Engineer: The target is a PIN domain-containing protein from Bacteroidota.

Target sequence: MEKVLIDMDVLLDFFFDTEPFAEHAAQVLNLCEAIKIEGFTTPVIIANTYYLLRKTAKHEIVIDKLNQLLNIIDIVKMDRKVVVRALNSNFKDFEDALQNFSAVENKEIEIILTRNIKDFKNSELAILTPETYLKGKKDSS

Starting minibinder sequence: MTEEAFRAQLAEALRLMPRDSELYRDFKRARRSGDPEEFFEVFRKHFRAGTMTYLVEYKLQRILRQLFPDDPGLRERYLN

Computed backbone of the complex, before any changes:
Amino acid sequence: MEKVLIDMDVLLDFFFDTEPFAEHAAQVLNLCEAIKIEGFTTPVIIANTYYLLRKTAKHEIVIDKLNQLLNIIDIVKMDRKVVVRALNSNFKDFEDALQNFSAVENKEIEIILTRNIKDFKNSELAILTPETYLKGKKDSS
Amino acid sequence: MTEEAFRAQLAEALRLMPRDSELYRDFKRARRSGDPEEFFEVFRKHFRAGTMTYLVEYKLQRILRQLFPDDPGLRERYLN
């Protein structure tokens, strides 16, 4: 079963119903929900998503929706090694470095799903948009 | 949004719902009535309860946007 890191922009496309990207985000999350792929996020993404959702929703609603999300995707461990690698990386965006090295240090995640392909150009992992991933999804188990 | 389009799109979402669920019964009733306000209230109820899968939620949000295309506060109304 494929293991993927879902970048924050993909989650936001779903939560904010952002077309034309929201459908592909929903389809990726549906694959996780159906246990067809194993999805991951990071503690940093959860915190940032909470903050952004709180701009238009009450605390209790946001907590409920994030708990619901964590019923279908998991969180990668983010430890000192990940943070130090991110600090010393050649990534231009520090948070993208954190996501990347969280996925790399997991050792089983092979793909990062994001709309910002160029932000991850230095990653050793496969970097795909949700749309490209869904179109090219392989039937391997 | 035409009533024909509403019924067709909602039928699509209904096919993804468990047939023995309150979710299914509520949206089947809303489809039969064709009342946009009933659709909104049923959506808000189930959004709050967390009973929709992510694909179902997306499909219903798409219908909601078409029923209330000129409401800038639509999202805030069902979030809160």

Analyst: All the structures and binding outcomes here are computed predictions, not measurements.

Engineer: The binder's Glu57, in helix 4, rests against target Phe14. Would you expect E57H to loosen the binder's hold?

Analyst: No, the predicted hold is about the same. Histidine also meets Phe14, so the negative charge seems dispensable. The starting design remains the running best.

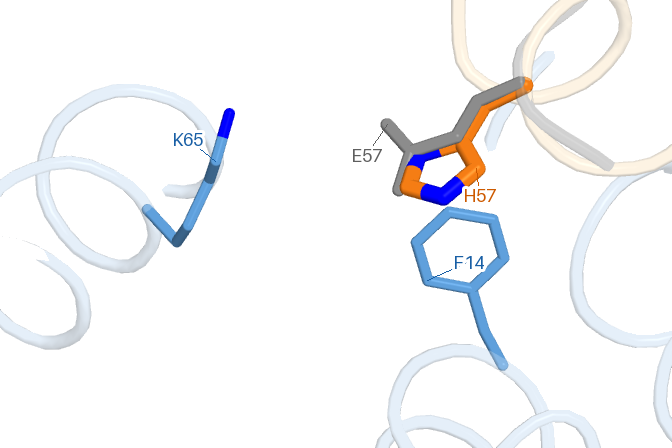
E57H near target Phe14 and Lys65, with the old side chain gray, the new one orange and target residues blue. Here and below, any dashes link polar atoms that lie close in one sampled model; only those that persist from model to model count as bonds in the text.

Engineer: In the same helix, Tyr58 lies across target Glu19, Ala22, Glu23 and Ala26, hydrogen bonding to Glu19. Does the Y58N variant retain less predicted affinity than the running best?

Analyst: Yes, it is predicted to retain far less. Of that patch, asparagine reaches only Ala26, and binder Glu57 leaves target Phe14. A salt bridge appears between binder Arg62 and target Glu23, but apparently cannot replace the ring's broad coverage.

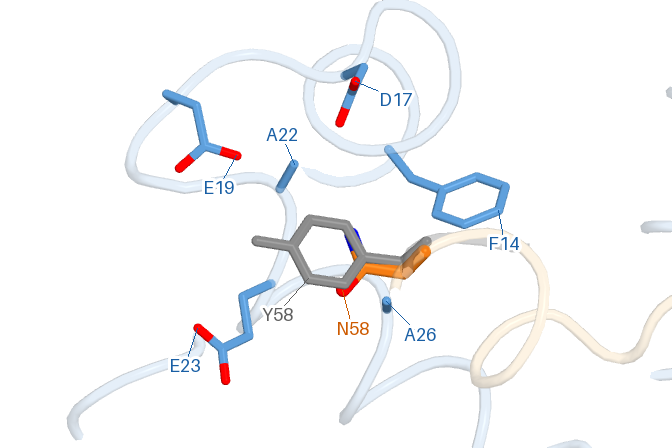
Y58N with target Glu19, Ala22, Glu23 and Ala26.

Engineer: Glu41, in binder helix 3, makes no lasting contact with the target. Does E41R render the binder less effective?

Analyst: No, it is modelled as about equally effective. Arginine finds no steady partner either, which probably explains why reversing the charge matters so little.

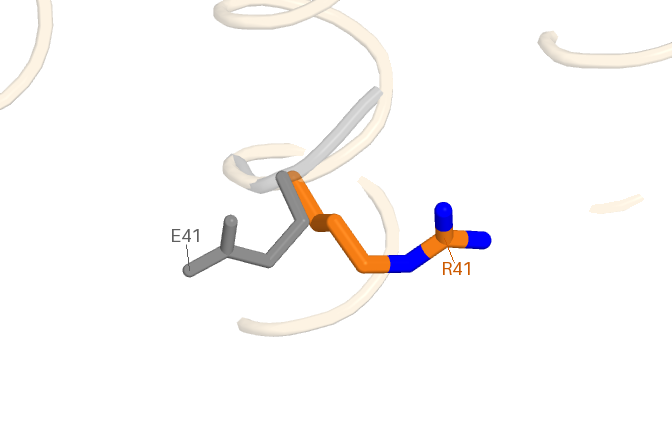
E41R, with no target residue close enough to draw.

Engineer: Arg75, in binder helix 5, leans on target Phe16 and hydrogen bonds to Thr56 and the Phe15 backbone. Is binding better after R75P, or not?

Analyst: Not better. Predicted binding is worse. Proline keeps none of those contacts, and binder Tyr58 lets go of target Glu19. Proline cannot donate hydrogen bonds and tends to disrupt helices, and either could contribute.

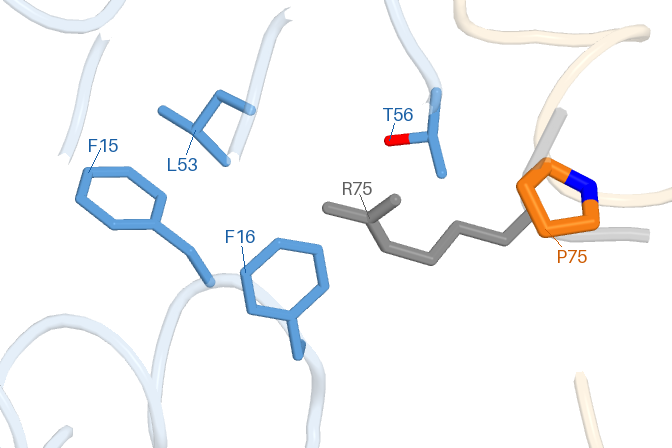
R75P with target Phe15, Phe16, Leu53 and Thr56.

Engineer: Met52, in a binder loop, only grazes target Glu33. What happens to binding when the binder carries M52R?

Analyst: Predicted binding deteriorates sharply, and the variant cannot be placed reliably on the target. Methionine's faint contact doesn't explain so large an effect.

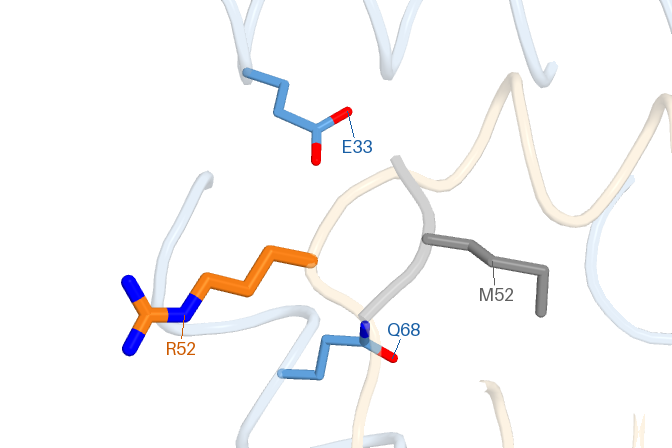
M52R laid onto the earlier design's pose, beside target Glu33 and Gln68.

Engineer: Tyr54, in binder helix 4, nestles among target Phe14, Leu29, Glu33, Leu69 and Ile72. Its hydroxyl hydrogen bonds to the Leu69 backbone, and its own backbone to Glu33. Relative to the running best, would Y54M be expected to raise or lower binding?

Analyst: Lower it, most likely, and by a lot. The pose shifts, with methionine against target Phe14, Phe15, Gln68 and Leu69, and binder Phe47 parted from target Lys65. A rigid ring with a polar tip may be what seats the binder in this largely nonpolar pocket.

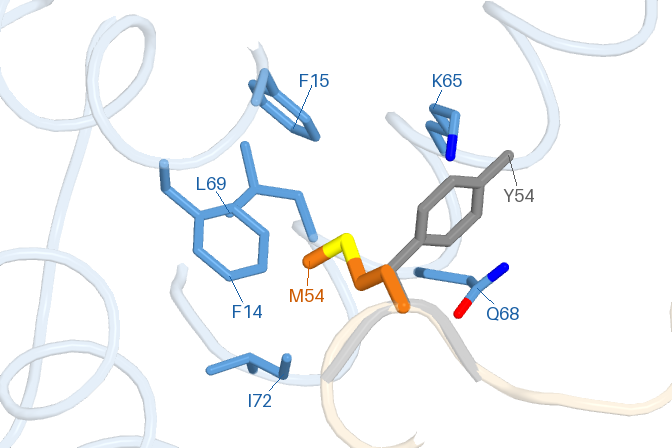
Y54M with the old binder laid onto the new pose, near target Phe14, Phe15, Gln68 and Leu69.

Engineer: Back at binder Glu57, which touches target Phe14, would you expect E57L to loosen the hold?

Analyst: Yes, the predicted hold loosens greatly. Leucine still touches Phe14, while binder Tyr58 loses its packing against target Glu19. Since histidine is tolerated, the position may prefer a polar side chain, though the contacts hardly account for the size of the drop.

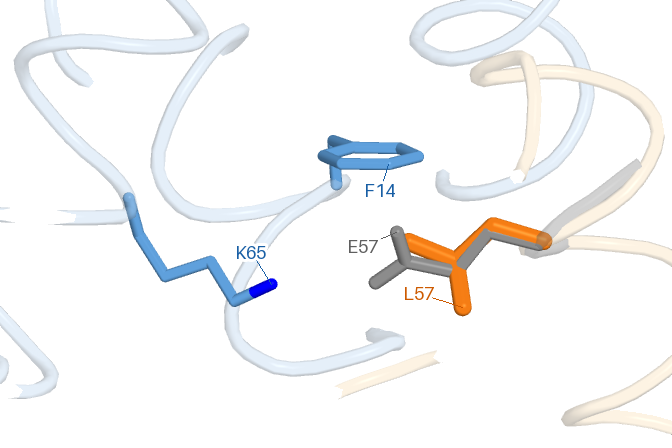
E57L near target Phe14 and Lys65.

Engineer: Leu55, in binder helix 4, sits against target Asn30. Does the L55T variant retain less predicted affinity than the running best?

Analyst: Yes, far less in the prediction. The binder adopts a different pose, where threonine meets target Phe14 and Leu29 and hydrogen bonds to Asn30 and Glu33. A small polar residue may fail to support the original arrangement, and new hydrogen bonds need not mean a better interface.

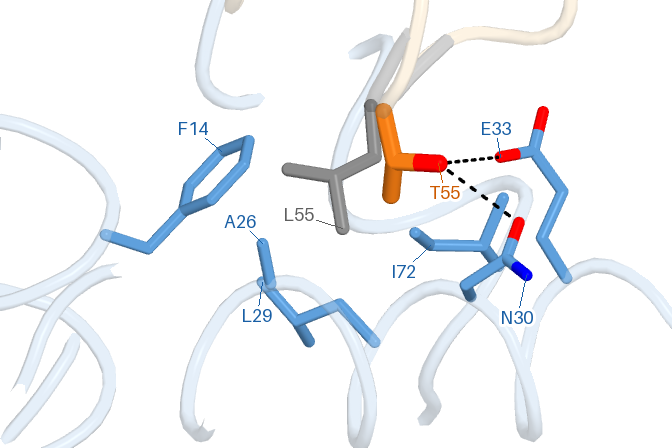
L55T with the old binder laid onto the new pose, near target Phe14, Leu29, Asn30 and Glu33.

Engineer: Asn80, at the binder's C-terminus, brushes target Thr56, Ala57 and Lys58. Does N80Q render the binder less effective?

Analyst: No, it is predicted to be more effective, and this becomes the running best. Glutamine hydrogen bonds to the Thr56 backbone, and its own backbone to Lys58. The backbones of binder Leu79 and target Lys58 also pair up, and binder Met52's backbone bonds to target Gln68. The extra methylene plausibly gives the amide enough reach to fasten the tail.

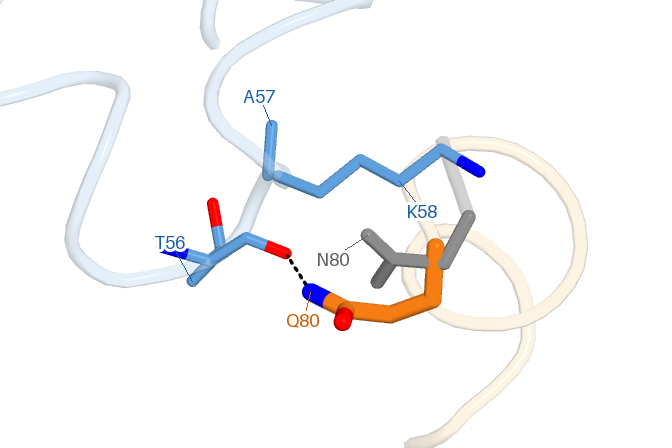
N80Q with target Thr56, Ala57 and Lys58.

Engineer: With binder Met52 now bonded through its backbone to target Gln68, is binding better after M52Y, or not?

Analyst: Not better. It is computed to be essentially unchanged. Tyrosine has no stable target contact, though binder Glu57 gains a salt bridge to target Lys65. A bulky residue apparently fits, so arginine's trouble here may lie in its charge.

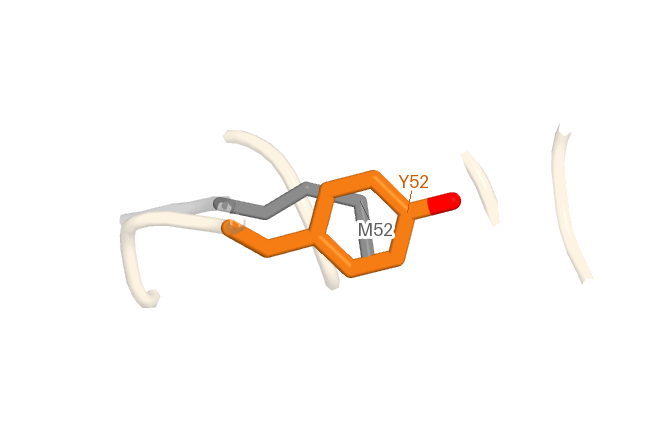
M52Y, with no target residue near enough to show.

Engineer: Leu79, in binder helix 5, touches target Thr56 and Ala57 and has that backbone bond to Lys58. What happens to binding with L79W?

Analyst: Predicted binding improves, so L79W joins N80Q in the running best. Tryptophan keeps the backbone bond and the Ala57 contact while extending to target Phe15, Leu53, Ile61 and Lys65. Binder Arg75 also regains its hydrogen bond to target Thr56. The broad indole probably covers a hydrophobic patch beyond leucine's reach.

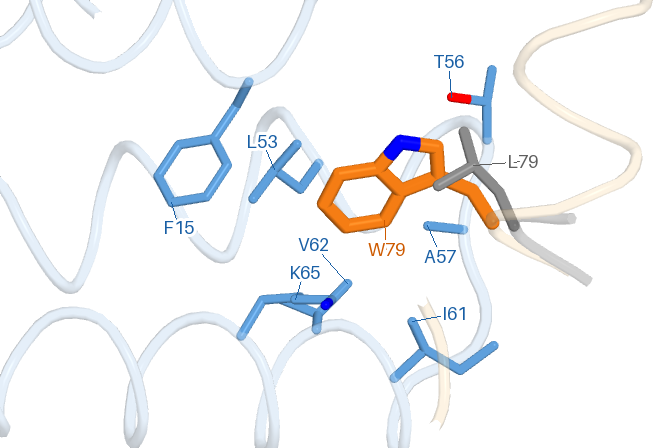
L79W with target Phe15, Leu53, Ala57, Ile61 and Lys65.

Engineer: Gly50, in a binder loop, skims target Lys65 and Gln68. Relative to the running best, would G50T be expected to raise or lower binding?

Analyst: Neither, as predicted binding stays level. Threonine only brushes Gln68. Elsewhere salt bridges rearrange, with binder Arg62 replacing Arg65 at target Glu19, for example, to no evident net benefit.

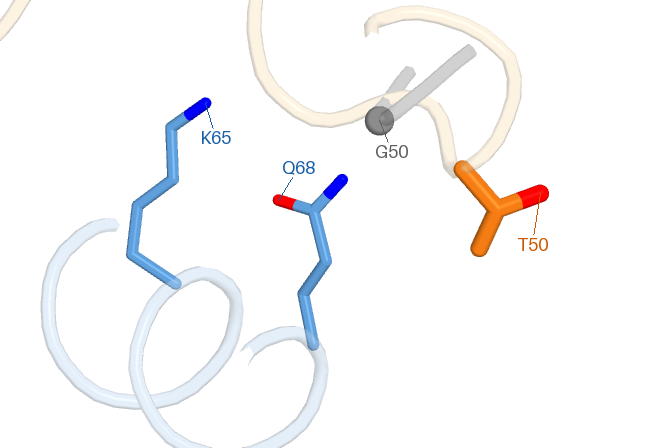
G50T near target Lys65 and Gln68.

Engineer: Binder Trp79 covers target Phe15, Leu53, Ala57, Ile61 and Lys65. Would you expect W79D to loosen the hold?

Analyst: Yes, the modelled hold loosens drastically, and no dependable bound arrangement emerges. Aspartate is short and costly to bury. With leucine workable and tryptophan better, this patch seems to reward nonpolar area.

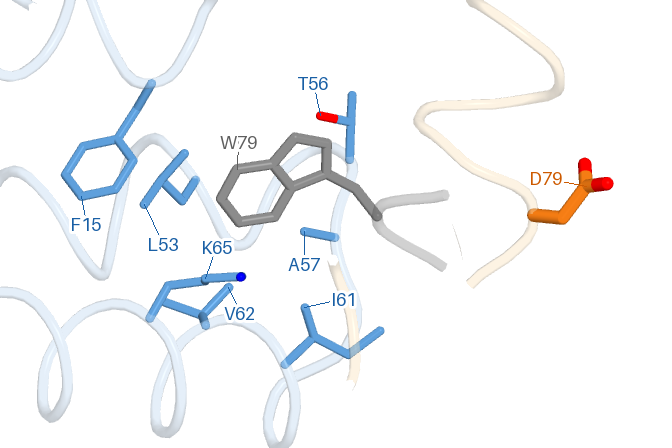
W79D laid onto the earlier design's pose, near target Phe15, Leu53, Ala57 and Ile61.

Engineer: Glu76, in binder helix 5, has only glancing contact with target Thr56. Does the E76D variant retain less predicted affinity than the running best?

Analyst: No, it is expected to retain about the same. Aspartate keeps the charge and the marginal contact, so length seems unimportant here.

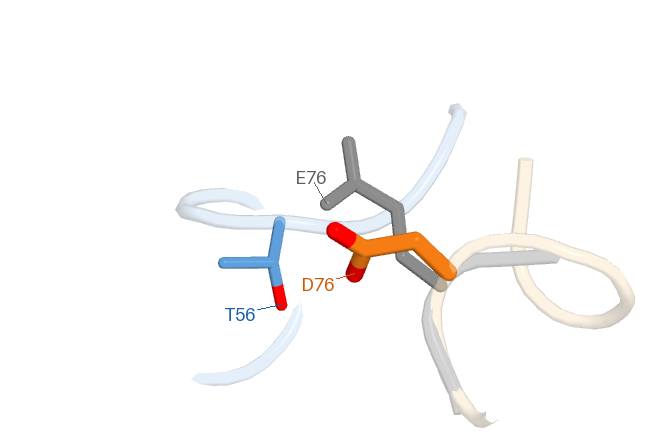
E76D beside target Thr56.

Engineer: Binder Tyr54 sits among target Phe14, Leu29, Glu33 and Ile72, still bonded to the Leu69 backbone. Does Y54W render the binder less effective?

Analyst: Yes, it is predicted to be less effective. Tryptophan adds packing against target Phe15, Gln68 and Leu69 but loses the bond to Leu69, and binder Phe47 loses its backbone bond to target Lys65. Together with Y54M, this suggests that tyrosine's shape and hydroxyl matter more than bulk.

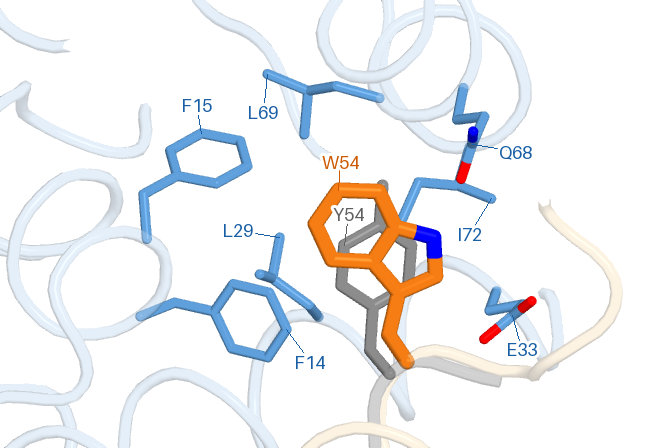
Y54W among target Phe14, Phe15, Leu29, Glu33, Gln68, Leu69 and Ile72.

Engineer: Phe47, in binder helix 3, lies against target Lys65 and hydrogen bonds to it through the backbone. Is binding better after F47Q, or not?

Analyst: Not better. The prediction is far worse. Glutamine still touches and bonds to Lys65, but binder Tyr54, Arg75 and Trp79 lose hydrogen bonds to target Leu69, Thr56 and Lys58, respectively. Such scattered losses suggest that the phenyl ring helps keep the binding surface aligned.

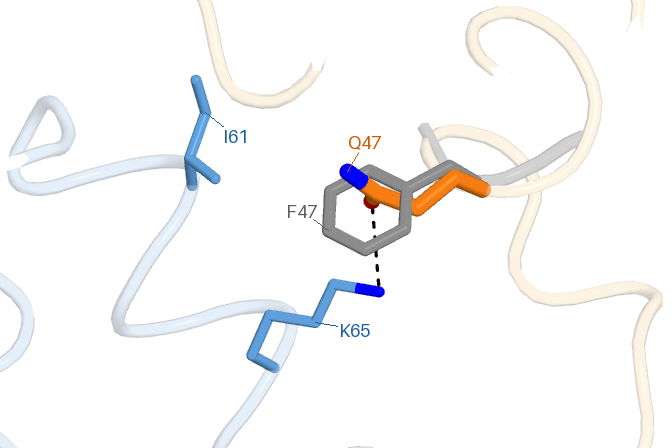
F47Q with target Ile61 and Lys65.

Engineer: Returning to binder Leu55 and its contact with target Asn30, what happens to binding with L55M?

Analyst: Binding is expected to stay level. Methionine keeps Asn30 and also reaches target Ala26 and Gln27, but the wider contact brings no clear advantage.

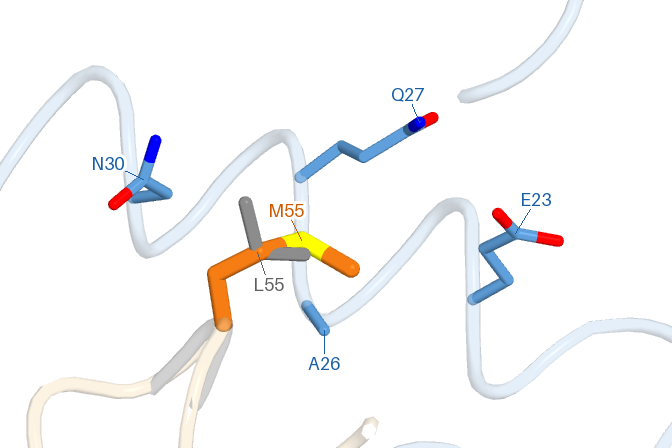
L55M with target Glu23, Ala26, Gln27 and Asn30.

Engineer: The running best therefore keeps Leu55 against target Asn30. Would L55I be expected to raise or lower binding?

Analyst: Neither, with computed binding about unchanged. Isoleucine rests on Asn30 too. It branches at the beta carbon as threonine does, so branching alone is unlikely to explain L55T.

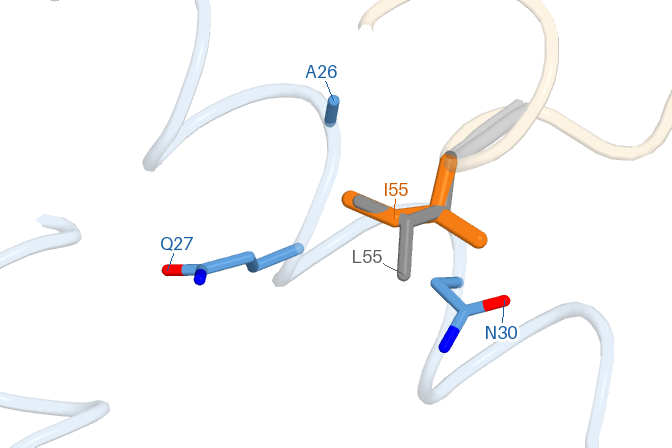
L55I with target Ala26, Gln27 and Asn30.

Engineer: At that same contact between binder Leu55 and target Asn30, would you expect L55A to loosen the hold?

Analyst: Yes, it is predicted to loosen. Alanine offers only a backbone hydrogen bond to Asn30, and binder Tyr54, Glu57 and Tyr58 lose packing against target Glu33, Phe14 and Glu19, respectively. Across these trials, a sizeable nonpolar side chain here seems to keep helix 4 seated.

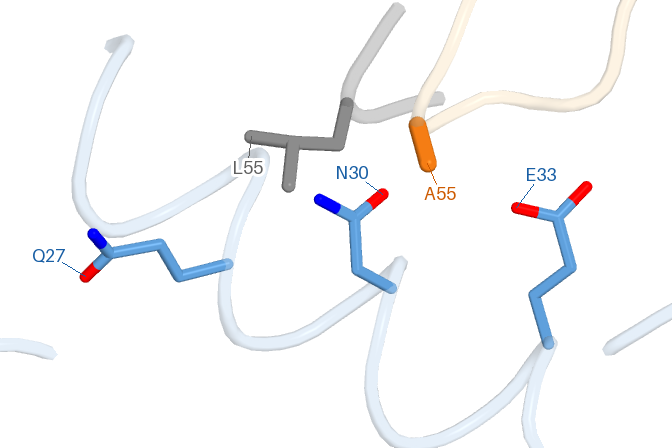
L55A with target Gln27, Asn30 and Glu33.

Engineer: Which design is best overall?

Analyst: The one carrying N80Q and L79W. It is predicted to bind far better than the start, and its interface is modelled with confidence.

Final sequence: MTEEAFRAQLAEALRLMPRDSELYRDFKRARRSGDPEEFFEVFRKHFRAGTMTYLVEYKLQRILRQLFPDDPGLRERYWQ

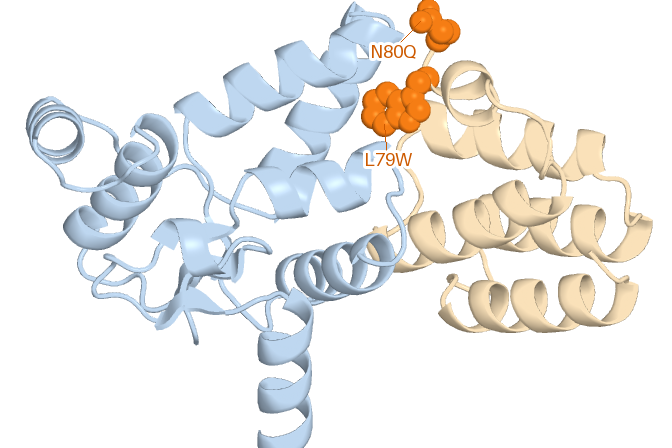
The final complex, with the target pale blue, the binder pale orange and the side chains changed by L79W and N80Q as orange spheres.

Engineer: What does this target want from a binder?

Analyst: In binder helix 4, the predictions favor Tyr54 in the pocket around target Phe14, Leu29 and Ile72, and Tyr58 across the target surface from Glu19 to Ala26. Binder position 55 suits leucine, isoleucine or methionine, and position 57 glutamate or histidine. Binder Arg65 pairs with target Asp17 and Glu19, though no edit tests it directly.

Elsewhere on the binder, they favor Phe47 against target Lys65, Arg75 donating hydrogen bonds, a large aromatic at 79 over target Phe15, Leu53 and Ile61, and Gln80 reaching the target's Thr56 backbone. Binder positions 41, 50 and 76 tolerate the edits tried, without gain.

They disfavor methionine or tryptophan at 54, small residues at 55 or 58, leucine at 57, glutamine at 47, arginine at 52, proline at 75 and aspartate at 79. Extra bulk appears useful where it covers open nonpolar surface while preserving the hydrogen bonds already there.